# Side-chain replacements in a minibinder against a TAF9-like protein

The surface covered by the binder was largely helical and hydrophobic, rich in leucine and edged with polar and charged side chains. It belonged to an apoptosis-inducing TAF9-like domain 1 family protein from Eurotiomycetidae, and the sequence used may be just one domain. The binder had 69 residues and three helices.

Target: MASNDEDAQGTRKQLKAMLWYTLGNLTREHADLFDTEVTPQFIAGLVEITWAQLETVGQDLEMFANHAGRSTINASDVLLLARRNEGLESILREYNDSLEAEREKRASSKNKQ

Starting binder: MSRKEKLFERAKEELSKEVKNPALREAVDSAVEAFQKAAKEKGLSDDEARIFAAAIGYPLARAISELES

All structures and effects described here were computed, and none was confirmed by experiment. Each candidate was built from the incumbent, the best design so far, and compared with it. Replacements always refer to the binder.

## L7V + D29T

Binder L7, on helix 1, lay against target I91, E94 and Y95, while D29 on helix 2 had no lasting contact. The predicted loss was large, and no reliable binding pose emerged. Valine is shorter than leucine and less suited to helices, which may have loosened this patch, although threonine could also have strained helix 2.

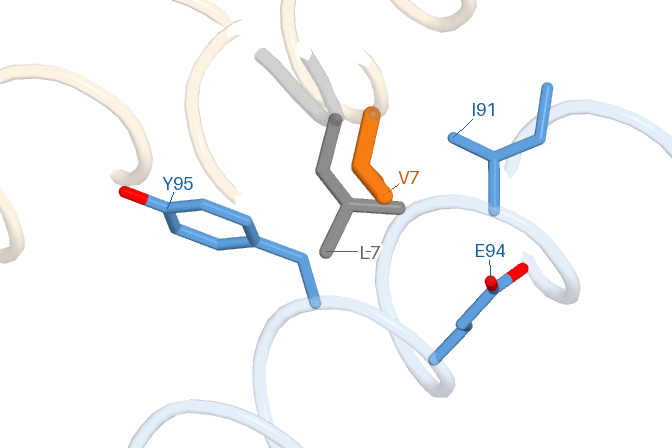
L7V beside target I91, E94 and Y95, with the old side chain gray, the new one orange and target residues blue. The close-ups each come from a single predicted structure, whose polar contacts are dashed; the text follows the consensus of the predictions, so the two can differ.

## D47P + E48P

On helix 3, D47 hydrogen-bonded to target Y95 and touched L99, and E48 formed a salt bridge with target R103. The modelled interface deteriorated sharply, leaving the binder's placement uncertain. Proline can supply neither polar interaction and lacks a backbone NH, so consecutive prolines probably disturbed the helix too.

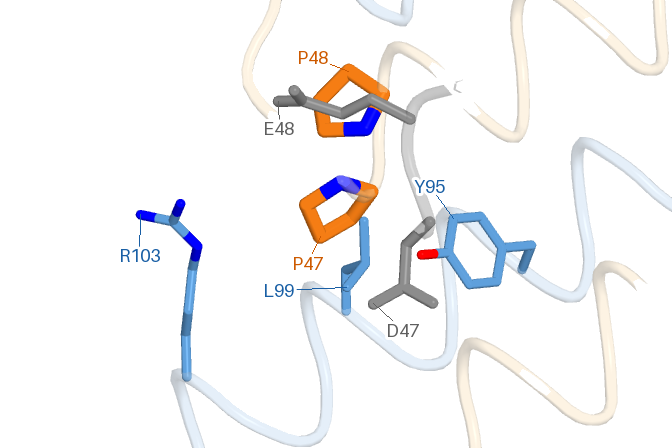
D47P + E48P near target Y95, L99 and R103.

## E18I + L24N

Binder E18 made a hydrogen bond to target N85, and L24 rested on target F42. Predicted binding was much weaker, with no dependable pose. Both replacements plausibly mismatched their surroundings, putting a hydrocarbon beside an amide and an amide beside an aromatic ring.

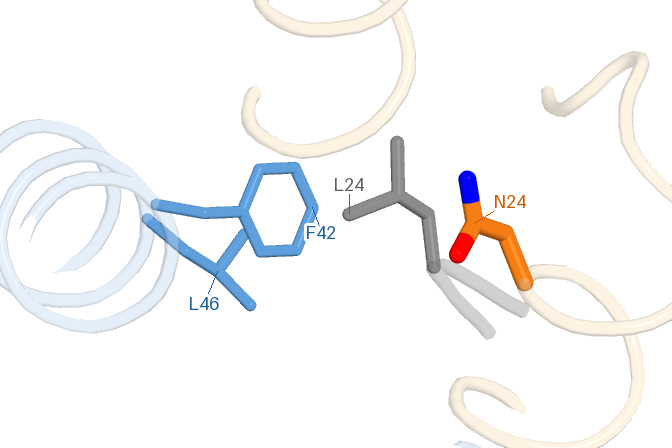
L24N near target F42 and L46.

## F8H + A55R

Binder F8 only grazed target Y95, whereas A55 sat against target V78 and L81. The pair was expected to hurt badly, and the complex could not be modelled with confidence. A long, charged arginine probably fitted poorly in alanine's hydrophobic niche, though histidine may have contributed.

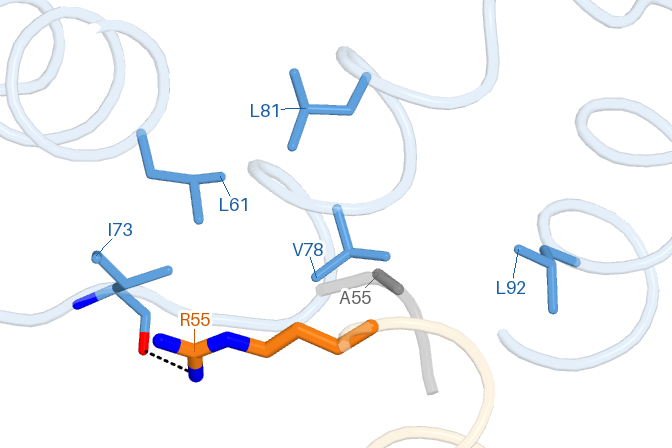
A55R among target L61, I73, V78, L81 and L92.

## F35I + A38L

On helix 2, F35 contacted target T50 and L54, and A38 had no consistent partner. The modelled interface improved, making this candidate the incumbent.

Binder I35 kept the same partners, and L38 reached target M18 and L19. Binder E33, E41 and K42 also settled against target L26, M18 and L15 respectively, while P59 left target V57. Leucine likely covered hydrophobic surface beyond alanine's reach, but its effect could not be separated from that of F35I.

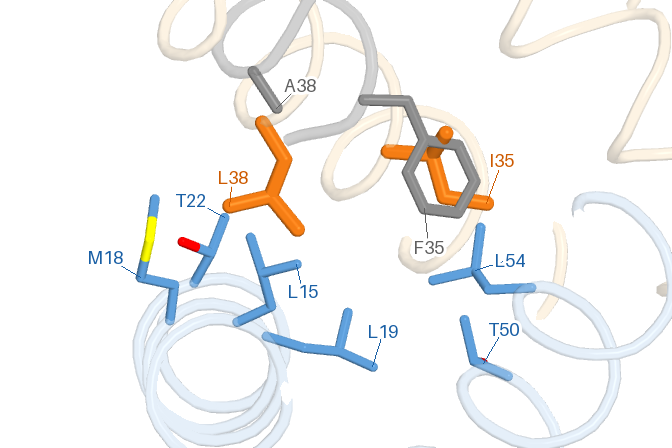
F35I + A38L with target L15, M18, L19, T22, T50 and L54.

## A11V + A31K

Binder A11 brushed target L88, I91 and L92, and A31 lightly touched target L23 and T50. A large predicted loss followed, without a trustworthy pose. Sparse contacts need not mean spare room: either larger side chain may have crowded the interface, and lysine also brought charge into mostly nonpolar surroundings.

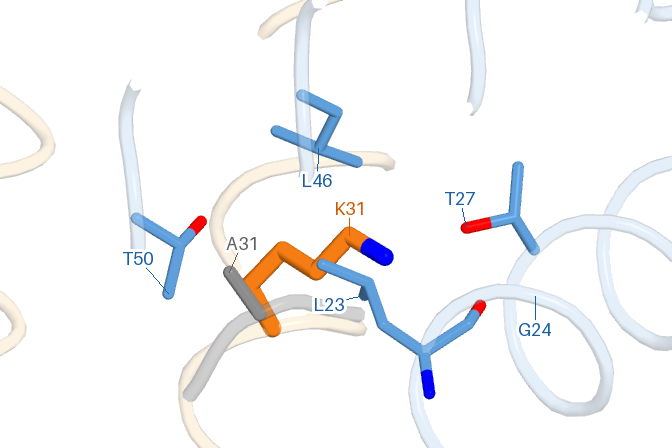
A31K laid onto the incumbent's pose, near target L23, G24, T27, L46 and T50.

## A55K + I56F

These helix 3 neighbours both met hydrophobic side chains, A55 at target V78 and L81 and I56 at target L54 and V57. Predicted binding weakened greatly, and the binder found no convincing position. As with arginine, a long cation at position 55 was a likely cause, although phenylalanine's bulk could have mattered too.

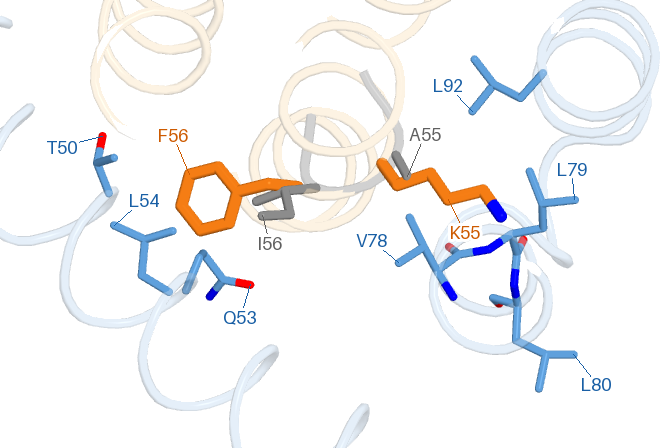
A55K + I56F laid onto the incumbent's pose, near target T50, Q53, L54, V78, L79, L80 and L92.

## R10I + E14W

Along helix 1, R10 leaned on target I91, and E14 on target G87 and L88. The replacements were expected to hurt severely, and the pose became uncertain. Charged side chains can pack through their carbon stems while their tips stay in water, an arrangement that stiffer hydrophobic residues may have failed to reproduce.

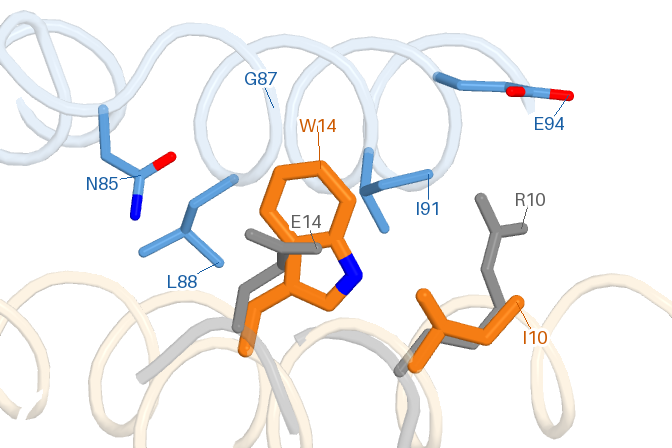
R10I + E14W near target N85, G87, L88, I91 and E94.

## E18H + R50W

Binder E18 hydrogen-bonded to target N85, while R50 both packed against and hydrogen-bonded to target Y95. The modelled interface deteriorated markedly.

Histidine preserved the bond to N85, but tryptophan only packed against Y95. Binder F52 gained target L61, while binder L15, A54 and I56 lost target L88, L92 and L54 respectively. The missing hydrogen bond and shifted hydrophobic packing may together explain the result.

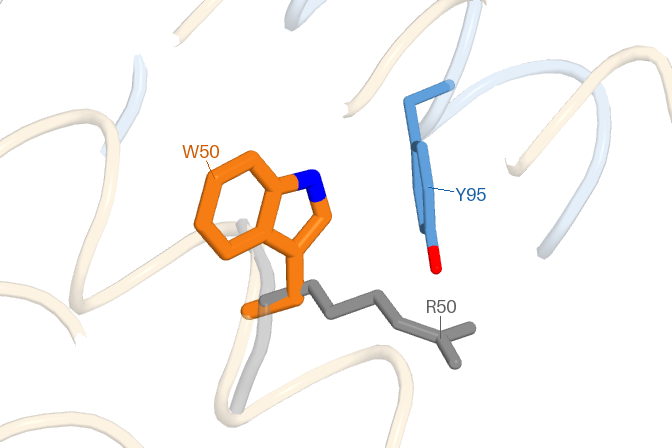
R50W beside target Y95.

## A31D + L67N

Binder A31 skimmed target L23 and T50, and L67, near the end of helix 3, just reached target I49. Predicted binding was weaker.

Yet D31 packed against both of its neighbours and hydrogen-bonded to T50, and N67 lay against I49. Binder I64 gained target L46, while I35, K42 and L60 lost target T50, L15 and I49 respectively. Burying a charge costs favourable interactions with water, which a new hydrogen bond may not have repaid.

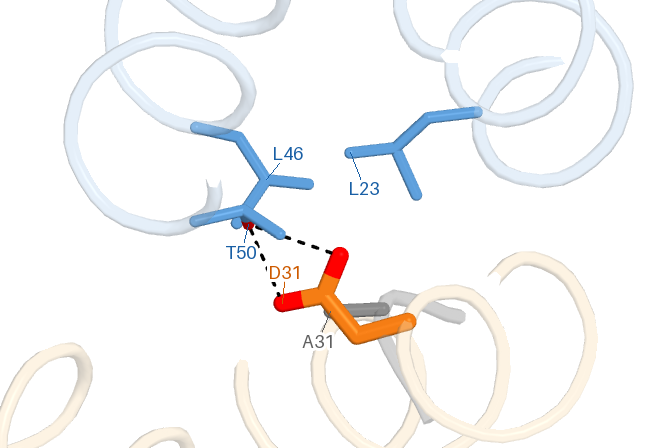
A31D near target L23, L46 and T50.

## D47I + Y58L

Binder D47 engaged target Y95 and L99, and Y58 spread across target A82, R84, N85 and L88. The predicted loss was steep, with no credible pose. Isoleucine could not keep aspartate's hydrogen bond to Y95, and leucine probably covered less than the tyrosine ring had.

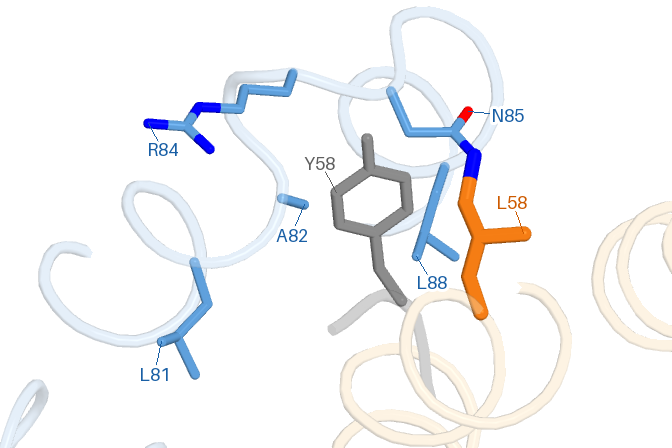
Y58L near target L81, A82, R84, N85 and L88.

## A23I + E26I

Early in helix 2, A23 had no steady partner in the incumbent, and E26 touched target F34. This pair was expected to help, and it joined F35I + A38L in the new incumbent.

Binder I23 contacted target T36 and F42, and I26 contacted target H30, A31 and F34. Binder S30 gained target T27 and E33 hydrogen-bonded to target H30, although L60 lost target I49. The isoleucines probably covered this aromatic patch more fully, with their individual shares unknown.

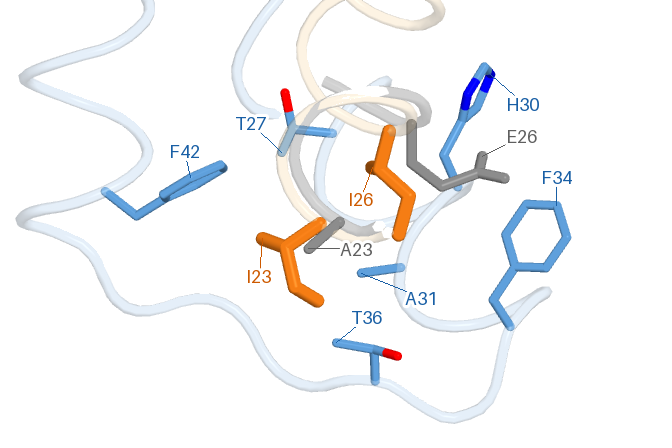
A23I + E26I with target T27, H30, A31, F34, T36 and F42.

## A11Y + K37V

Binder A11 made glancing contact with target L88, I91 and L92, while K37 lay along target T22 and L26. The modelled interface became far poorer.

Tyrosine packed against L88 and L92, and valine retained only T22. Helix 3 gained some contacts, but binder L7, L15 and D47 lost packing against target I91, L88 and Y95 respectively. Added bulk at position 11 may have pushed helix 1 aside, consistent with the earlier A11V candidate.

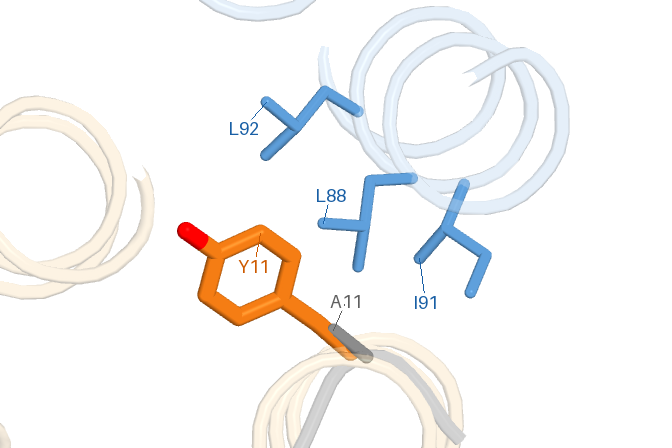
A11Y near target L88, I91 and L92.

## R25K + Y58D

Binder R25 had no regular target contact, whereas Y58 covered target A82, R84, N85 and L88. The result was a predicted loss.

Lysine likewise found no partner, and aspartate kept only L88. Binder K4 reached target L99, and R62 packed against target R84 and hydrogen-bonded to its backbone. These additions may have partly offset the loss of the ring, the likelier source of harm.

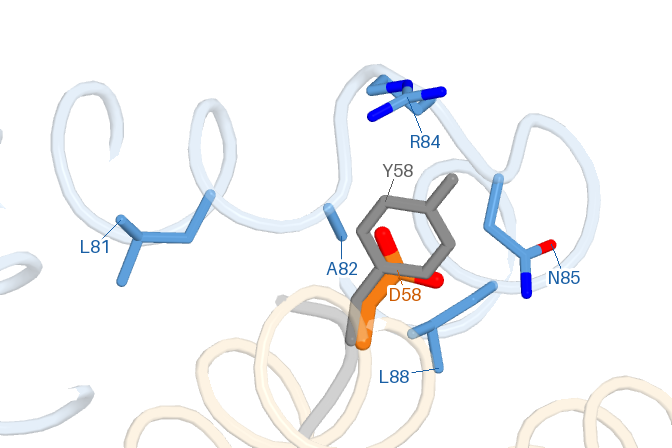
Y58D near target L81, A82, R84, N85 and L88.

## K42R + E48Q

Binder K42 rested on target L15, and E48 paired with target R103. Predicted binding was essentially unchanged, so the incumbent stayed.

Arginine kept the L15 contact, while glutamine lost the salt bridge. Binder K4 gained target L99, and R3 lost a hydrogen bond to target S98. The salt bridge apparently contributed little, unless other changes compensated for it.

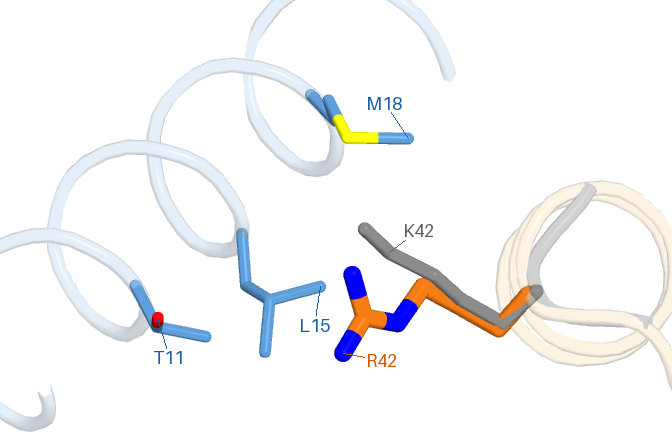
K42R near target T11, L15 and M18.

## R50V + Y58G

Binder R50 bonded to and packed against target Y95, and Y58 lay across target A82, R84, N85 and L88. Predicted binding fell substantially.

Valine had no persistent contact, and glycine scarcely reached L88. Binder R3 switched its salt bridge from target E94 to E102, K4 lost target Y95 and E102, and R62 approached the like-charged target R84. Removing both large side chains probably unsettled the interface, and glycine may also have destabilised helix 3.

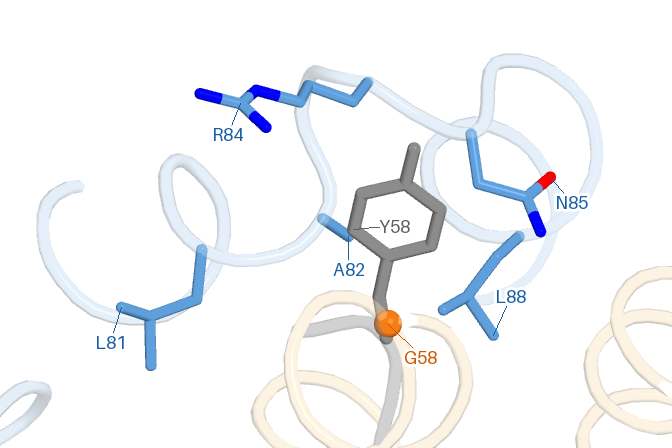
Y58G near target L81, A82, R84, N85 and L88.

## The resulting design and the target's preferences

The best design carried A23I + E26I + F35I + A38L. Its interface was confidently modelled, and predicted binding was much stronger than at the start.

Final binder: MSRKEKLFERAKEELSKEVKNPILRIAVDSAVEAIQKLAKEKGLSDDEARIFAAAIGYPLARAISELES

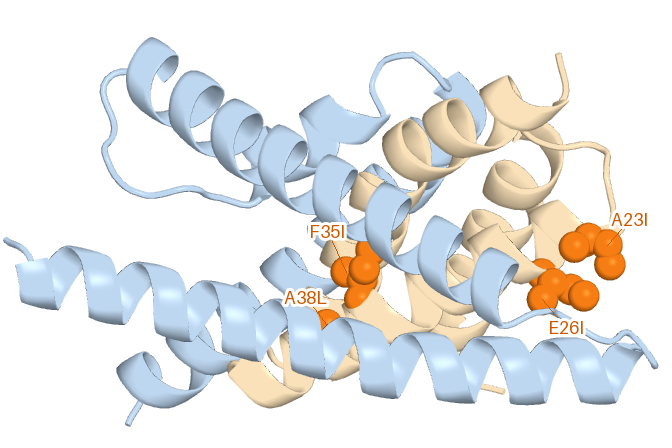
The final complex, with the target pale blue, the binder pale orange and the replaced side chains shown as orange spheres.

The predictions favoured aliphatic side chains along binder helix 2: isoleucines at 23 and 26 against target F42 and F34, isoleucine at 35 against target T50 and L54, and leucine at 38 against target M18 and L19. Because replacements came in pairs, these preferences remained inferences for any single position.

They also favoured keeping binder L7, L24 and I56 for hydrophobic packing, the Y58 ring beside target R84 and N85, and hydrogen-bonding D47 and R50 at target Y95. Long polar side chains appeared to suit binder positions 10, 14 and 18, while 42 and 48 tolerated conservative changes.

The modelled interface fared best with small alanines at binder positions 11, 31 and 55. The predictions argued against adding bulk or charge at those sites, putting prolines in helix 3, or accepting a new contact at the expense of established packing nearby.